Q: The site on this target, an AbiTii domain-containing protein, mixes oily side chains, charged groups and backbone from helices, strands and loops. How can a nanobody cover the oily parts without stranding polar groups that give up their water?
The target sequence is: MISSKSEYEDFVVKLLNSIISGEKLTPDLFPKYSEKDFLEVLSQCVTDGLVIGYSMSRVASGDPVGQRTGEPYVTIKGLSYIDSISQAKALDIAKAAESQSIIATLRANIATIASFTAILVSVLANLDRIVHNVQRVLSYLNTP
The starting nanobody is: EVQLVESGGGLVQAGGSLRLSCVASGIKSDGSLTAWYRQPPGNERDWVATIQNGGEYYADSVKGRFTVSRDNAKNTLYLQMNSLEPEDTATYYCWDREDLIWGQGTLVTVSS

Computed backbone of the complex, before any changes:
């Protein structure tokens, strides 16, 4: 059962690529889906003008049936569909990479601030010792 | 080229029997022929019977009267039709899921 837009889009892309590669288009290419699901997607692809070479209709129950009418091929519209899905997936990947880069930059900046803070605390913690040493040197200089 | 040829149809009196055959030409995988459909005059094509994955399935209107079987060695699908009724009058088609094709059909006419 096709349960999401992404699942449907993957089905369509695989179906179109099978036709492009010359692979025989059969329900067996989609083993986790029913023959009805396969024929529904094929019917929609034909209706949307993505594929030529099939005549699709429905039986009395409403279930889809189809007949190959010639050598199937993917239209320019079908090729554009494949490209649009590829572009959408590439954009999602780029957005995820950008988000990880932003997080990495924030972590680096926080680490830098933490380092400067630690150095400052260390200097302040040693001021007493620095003052003590200056006073000791001054006392040597005032002794006859 | 793959072709399907249905045969065995004809004119029969109500209560009679017919056996339909569907032979696939060409090289086919075992089990590619799976289903019978029928198209009554002036109506849409309708599912009759399926034999797939070791199971036999029938439309309610034909249960108990029709039997589907397959001989993979001969690339032949059979439909045994008993106790025929005038409502069974239709052109009967076999279905090939591997090539997504139908035959030309065989006409069955059941007279009262």
């Amino acid at each position: 059962m096709i349960s999401s837009k992404s699942e449907y889009e993957d089905f369509v892309v695989k179906l179109l690529n099978s036709i492009i590669s010359g692979e025989k288009l059969t329900p067996d290419l989609f083993p986790k889906y029913s023959e009805k699901d396969f024929l529904e997607v094929l019917s929609q692809c034909v209706t949307d003008g993505l594929v030529i070479g099939y005549s699709m209709s429905r039986v009395a129950s409403g279930d889809p049936v189809g007949q190959r009418t010639g050598e199937p091929y993917v239209t320019i519209k079908g090729l554009s569909y494949i490209d649009s899905i590829s572009q959408a997936k590439a954009l999602d990947i780029a957005k995820a990479a950008e988000s990880q880069s932003i997080i990495a930059t924030l972590r680096a900046n926080i680490a830098t601030i933490a380092s400067f803070t630690a150095i400052l605390v260390s200097v302040l913690a040693n001021l007493d010792r620095i003052v003590h040493n200056v006073q000791r040197v001054l006392s040597y200089l005032n002794t006859p | 080229e793959v072709q399907l040829v249905e045969s065995g149809g004809g004119l029969v009196q109500a209560g009679g029997s017919l056996r339909l055959s569907c032979v696939a030409s060409g090289i086919k995988s075992d089990g590619s022929l799976t289903a019978w459909y029928r198209q009554p005059p002036g109506n849409e094509r309708d599912w009759v019977a399926t034999i797939q994955n070791g199971g036999e399935y029938y439309a309610d209107s034909v249960k108990g009267r029709f039997t589907v079987s397959r001989d993979n060695a001969k690339n032949t699908l059979y439909l045994q039709m008993n106790s025929l009724e005038p409502e069974d009058t239709a052109t009967y088609y076999c279905w090939d899921r591997e090539d997504l094709i139908w035959g030309q059909g065989t006409l069955v006419t059941v007279s009262s």

A: That depends on which side chain goes where. All structures and outcomes here come from prediction, and real binding may differ. Numbering runs sequentially along each chain, not by an antibody scheme. The starting nanobody has no reliable placement on the target.

Q: The first design makes Q52K in the nanobody's CDR2, with D99N and L100F in CDR3. What happens?

A: It is far superior by the score and becomes the best design so far. The nanobody now has a defined position. Its F100 nestles against the target's helical F38, L39 and L42 and strand residues Y54, G66, Q67 and R68, and forms a backbone hydrogen bond with R68. Its N99 hydrogen bonds to the target's K24, while K52 finds no lasting partner. A ring filling an oily hollow is a plausible cause, but the substitutions come together and share the credit.

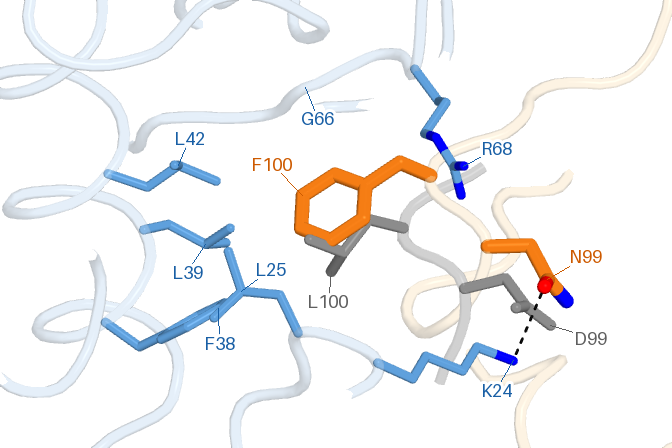
L100F and D99N near the target's K24, F38, L39 and L42, with old side chains in gray, new ones in orange and target residues in blue. Here and below, any dashes link polar atoms that lie close in one sampled model; some don't hold up in repeat predictions, and the text doesn't count them.

Q: Building on that, what does R97Y do in CDR3?

A: The modelled interaction gets much weaker. The nanobody's R97 forms a salt bridge with the target's D28, and with tyrosine there the complex loses its defined arrangement. Either the lost charge or the broad, rigid ring could be responsible.

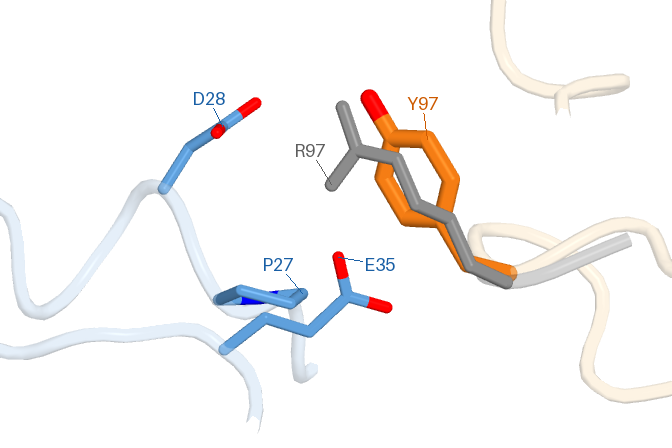
R97Y, overlaid on the earlier design's pose, beside the target's P27, D28 and E35.

Q: What about D30G in CDR1 and N53G in CDR2, together with E98Y and F100L in CDR3?

A: This is expected to hurt greatly, and no dependable binding position remains. The nanobody's D30 and N53 have no steady contacts to lose. Its E98 rests on the target's T26, close to the like charge of D28, and F100 occupies the hollow. Leucine may fill that space poorly, though this design cannot separate the causes.

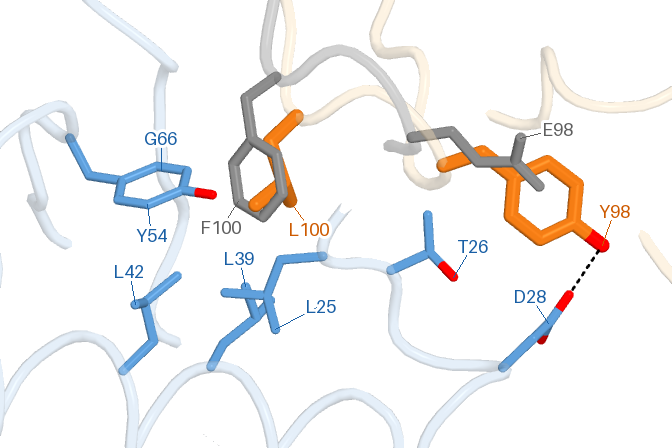
F100L and E98Y with the target's T26, D28, L39, L42 and Y54.

Q: Suppose CDR3 takes R97P, E98L, N99D and F100N?

A: That design is far inferior by the score, and its placement is uncertain. It replaces the nanobody residues that meet the target's D28, T26, K24 and hollow all at once. Proline restricts the loop's backbone, and asparagine offers a small polar group to oily surroundings, so either may contribute.

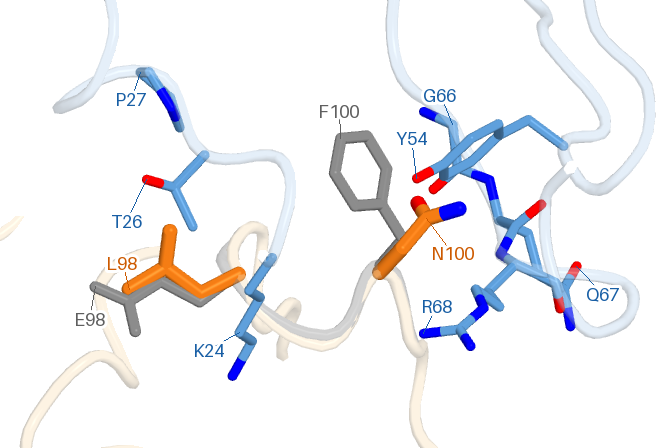
F100N and E98L, superimposed on the earlier design's pose, near the target's K24, T26, Y54 and R68.

Q: How does F100W fare alone?

A: The modelled interaction weakens sharply, and the nanobody no longer settles in one place. Tryptophan is aromatic like phenylalanine, but its double ring is larger. The space between the target's L39, L42 and Y54 may be too confined for it.

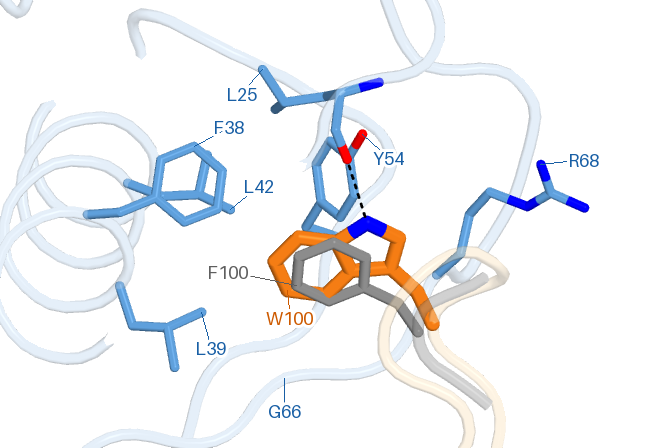
F100W among the target's F38, L39, L42 and Y54.

Q: And R97L, E98Q and N99D together?

A: They come out about level by the score, so the best design so far stays. The nanobody's L97 gives up arginine's salt bridge to the target's D28 and lies against P27, E35 and L39. Q98 keeps the contact with the target's T26 and replaces a like-charge encounter with a hydrogen bond to D28. D99 turns the hydrogen bond with the target's K24 into a salt bridge, and the nanobody's W95 gains packing on the target's G66. Gains and losses may cancel, but the salt bridge at position 97 is evidently dispensable in this combination.

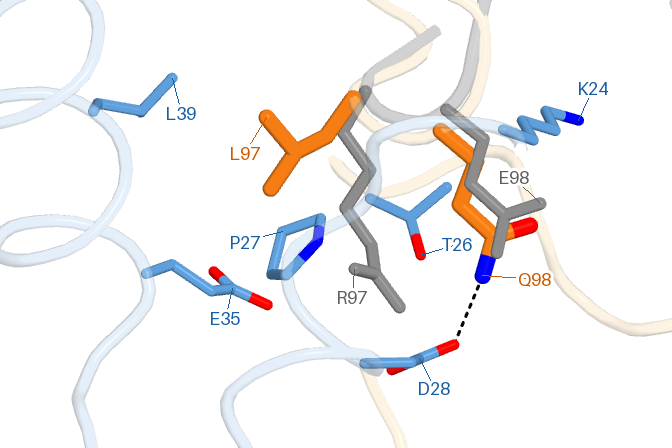
E98Q and R97L beside the target's T26, P27, D28, E35 and L39.

Q: What comes of S32N in CDR1 with E98Y and F100L?

A: The design is far inferior by the score and cannot be placed with confidence. The nanobody's S32 has no steady target contact, whereas E98 touches the target's T26 and F100 sits in the hollow. E98Y and F100L have now appeared in two poor designs, which casts suspicion on the pair without distinguishing between them.

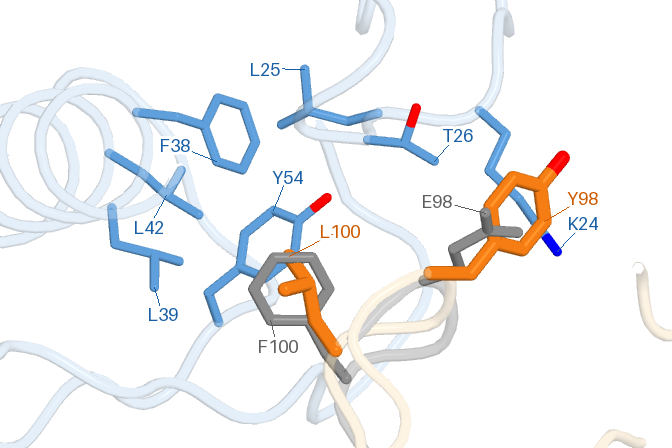
F100L and E98Y near the target's T26, F38, L39, L42 and Y54.

Q: Next come W95R, R97Y, E98Q and F100I, all in CDR3. What is the result?

A: They are expected to hurt badly, leaving no clear binding arrangement. The nanobody's W95 leans on the target's L39 and hydrogen bonds to the backbone of G66, so arginine brings a charge to a partly oily spot. Branched isoleucine also replaces the flat ring in the hollow. Since R97Y is very costly alone, the others' effects cannot be read here.

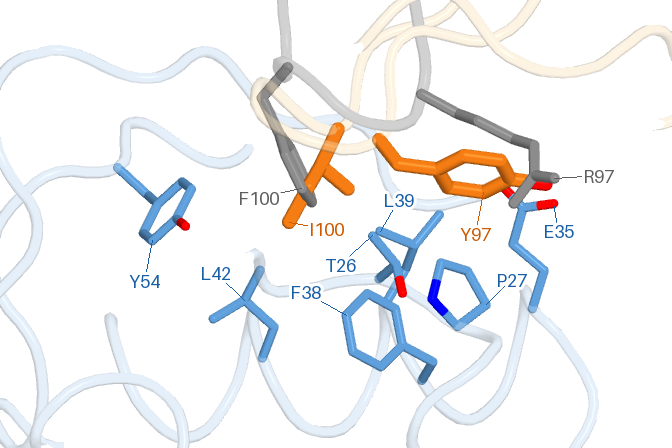
F100I and R97Y with the target's P27, E35, F38, L39, L42 and Y54.

Q: What does F100M do by itself?

A: It makes the modelled interaction much weaker, with no reliable position for the nanobody. Methionine is hydrophobic, but slender and flexible. Together with the tryptophan result, this suggests that the hollow by the target's F38 and Y54 selects for shape as well as oiliness.

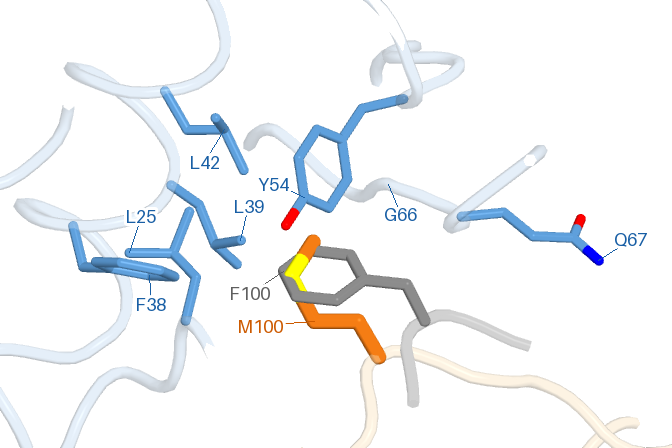
F100M surrounded by the target's F38, L39, L42, Y54 and G66.

Q: How about W95H, R97Y, E98H and F100E?

A: By the score this is far inferior, and the complex is again poorly defined. Glutamate would put a charge against the target's L39 and L42, which usually carries a steep cost in lost hydration. Histidine at 95 offers less surface than tryptophan, and R97Y is present again, so there are several possible causes.

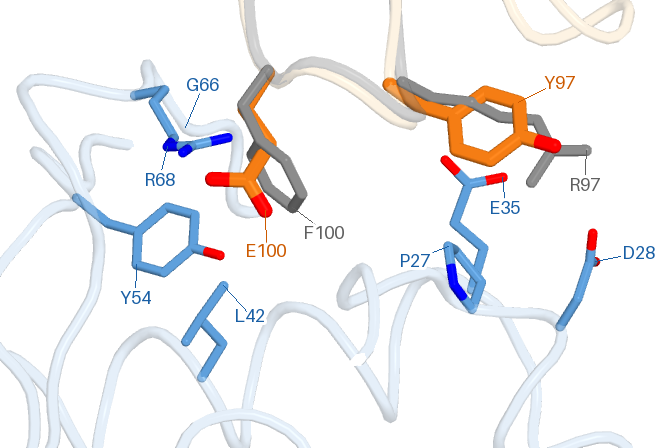
F100E and R97Y, laid over the earlier design's pose, near the target's D28, E35, L42 and Y54.

Q: What follows from R97F, N99R and F100Y?

A: The modelled interaction gets far weaker, and the placement becomes unreliable. Phenylalanine at 97 removes the salt bridge with the target's D28. Arginine at 99 puts a positive charge where asparagine bonds to the target's positive K24, and tyrosine adds a hydroxyl that the hollow may not accommodate. None of these is tested separately.

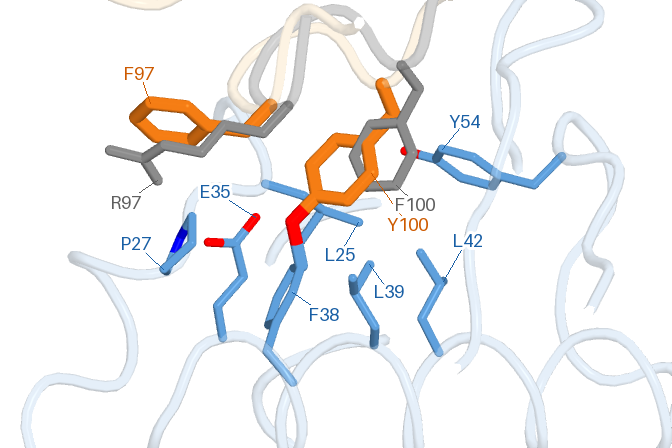
F100Y and R97F beside the target's P27, E35, F38, L39 and Y54.

Q: And W95Q alone?

A: It is expected to hurt a great deal, and the nanobody has no settled position. Glutamine could in principle donate a hydrogen bond to the target's G66 backbone, as tryptophan does, but it lacks the broad face that meets L39. The ring probably matters for that packing, for supporting CDR3, or both.

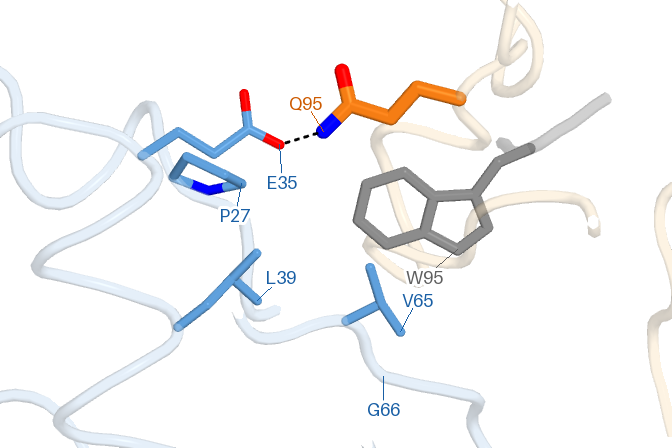
W95Q near the target's L39, V65 and G66.

Q: What does E98Y do on its own?

A: This design is superior by the score and takes over as the best design so far. Glutamate sits near the target's negative D28, whereas tyrosine hydrogen bonds to D28 and lies along both T26 and P27. The nanobody's W95 also gains packing on the target's G66, and F100 reaches the target's M56. Relief of repulsion and added ring contact probably both help.

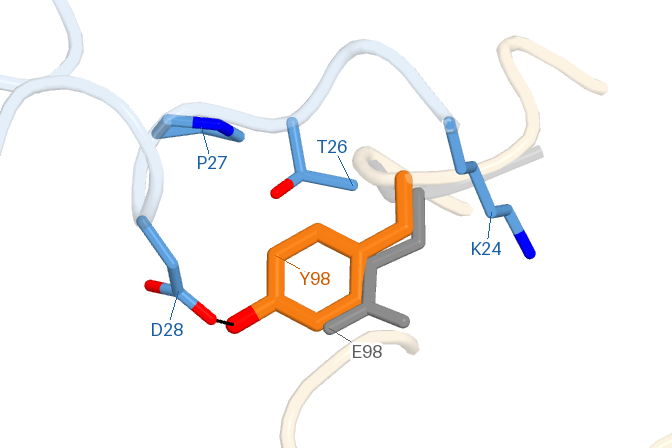
E98Y beside the target's K24, T26, P27 and D28.

Q: With Y98 carried forward, what is the effect of F100L?

A: The modelled interaction is much weaker. Leucine keeps the backbone hydrogen bond to the target's R68 and still touches Y54 and Q67, but loses the packing on F38, L39, L42, M56, G66 and R68. It appears unable to span the gap from strand to helix. This also makes F100L the likelier culprit in the earlier designs that pair it with E98Y.

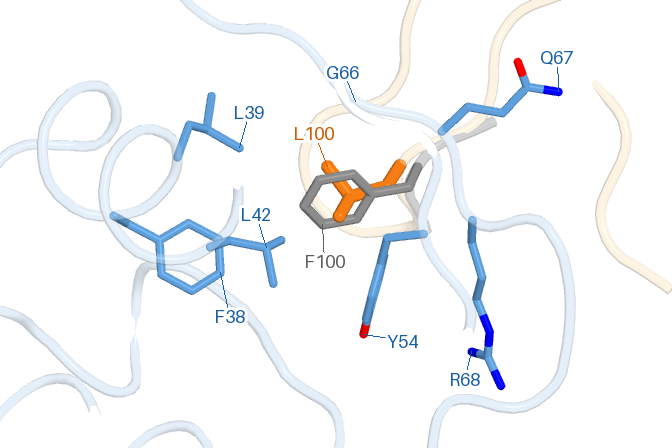
F100L between the target's F38, L39 and L42 and its Y54, Q67 and R68.

Q: What about E56T in the nanobody's CDR2?

A: The design is essentially unchanged by the score, and the substitution is not kept. Neither side chain makes a lasting target contact. The nanobody's F100 loses its contact with the target's F38, with no evident cost.

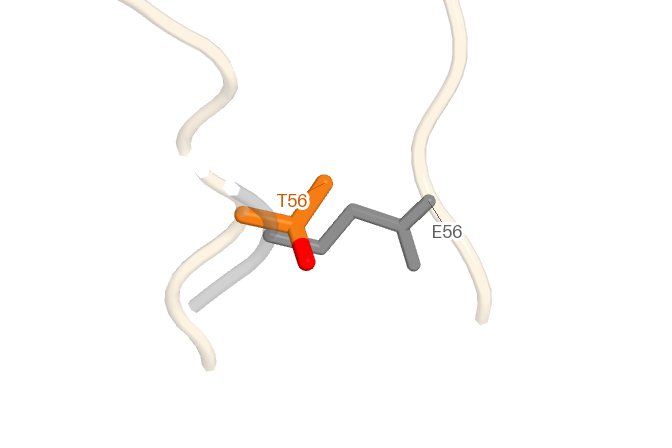
E56T, with no target residue close enough to be drawn.

Q: How do W95Y, R97L, Y98W and F100P fare together?

A: They are expected to hurt severely, and no trustworthy arrangement remains. In the best design so far, W95 touches the target's L39, V65 and G66, R97 now forms its salt bridge with E35, and Y98 bonds to D28. All of these nanobody residues are replaced. Proline at 100 also removes both the aromatic ring and the backbone NH, making it a strong suspect, though an unproven one.

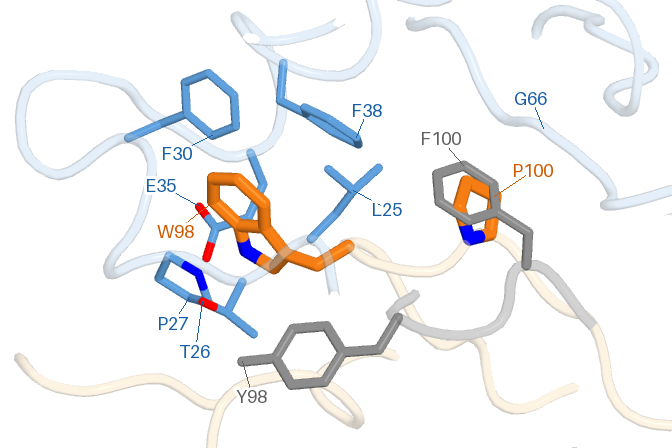
F100P and Y98W with the target's T26, P27, F38 and G66.

Q: What happens with S29L and D30G in CDR1, Y57K in CDR2 and R97L in CDR3?

A: The modelled interaction gets much stronger, and this becomes the best design so far. L97 trades arginine's salt bridge with the target's E35 for packing against P27, E35 and L39, and the nanobody's L33 gains contact with E35. Meanwhile, W95 loses packing on the target's G66, F100 loses the target's M56, and the nanobody's W102 loses a hydrogen bond to G66.

Positions 29, 30 and 57 have no steady contacts before or after, though they could affect loop shape or overall charge. Leucine seems to suit its patch, but R97L also appears in the earlier level result and is never tested alone. The contacts do not fully explain so large a gain.

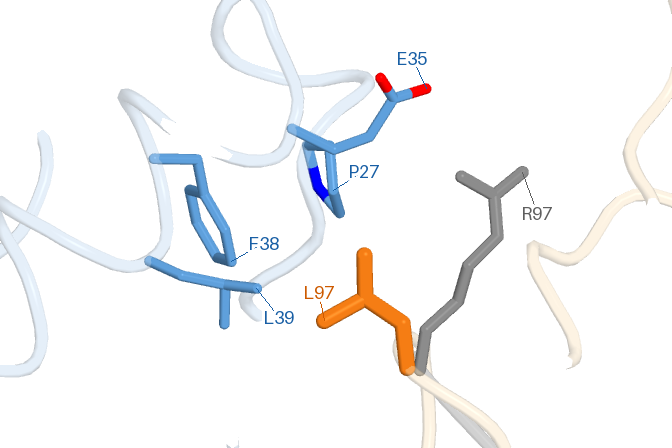
R97L against the target's P27, E35, F38 and L39.

Q: Which design is best overall?

A: That last one, which is far superior to the start by the score and has a confidently predicted interface. It carries S29L, D30G, Q52K, Y57K, R97L, E98Y, D99N and L100F.
Its sequence is: EVQLVESGGGLVQAGGSLRLSCVASGIKLGGSLTAWYRQPPGNERDWVATIKNGGEKYADSVKGRFTVSRDNAKNTLYLQMNSLEPEDTATYYCWDLYNFIWGQGTLVTVSS

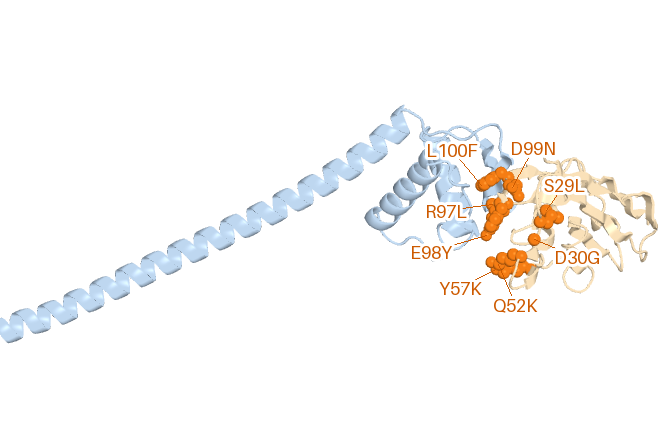
The whole final complex, with the target in pale blue, the nanobody in pale orange and side chains that differ from the start as orange spheres.

Q: What does this target want from a binder?

A: The predictions favor a CDR3 built around phenylalanine at 100, wedged between the target's F38, L39, L42 and Y54, with its backbone bonded to R68. They favor tryptophan at 95, resting on the target's V65 and bonding to the G66 backbone, and tyrosine at 98, covering T26 and P27 while bonding to D28. With less certainty, they favor leucine at 97 against the target's P27 and L39, and a hydrogen-bonding partner for K24 at 99, where asparagine serves and aspartate is tolerated in one combination.

Around this core, the nanobody's K52 forms a salt bridge with the target's E35 in the final model. The framework contributes too, although it is never varied: Y37 meets the target's V59 and V65, residues 44 to 46 meet A60, and W102 meets V65 and Q67.

The predictions argue against leucine, methionine or tryptophan at 100, glutamine at 95, tyrosine at 97, and glutamate at 98 beside the target's D28. Above all, they favor side chains whose shape matches each patch, since hydrophobicity alone does not appear to be enough.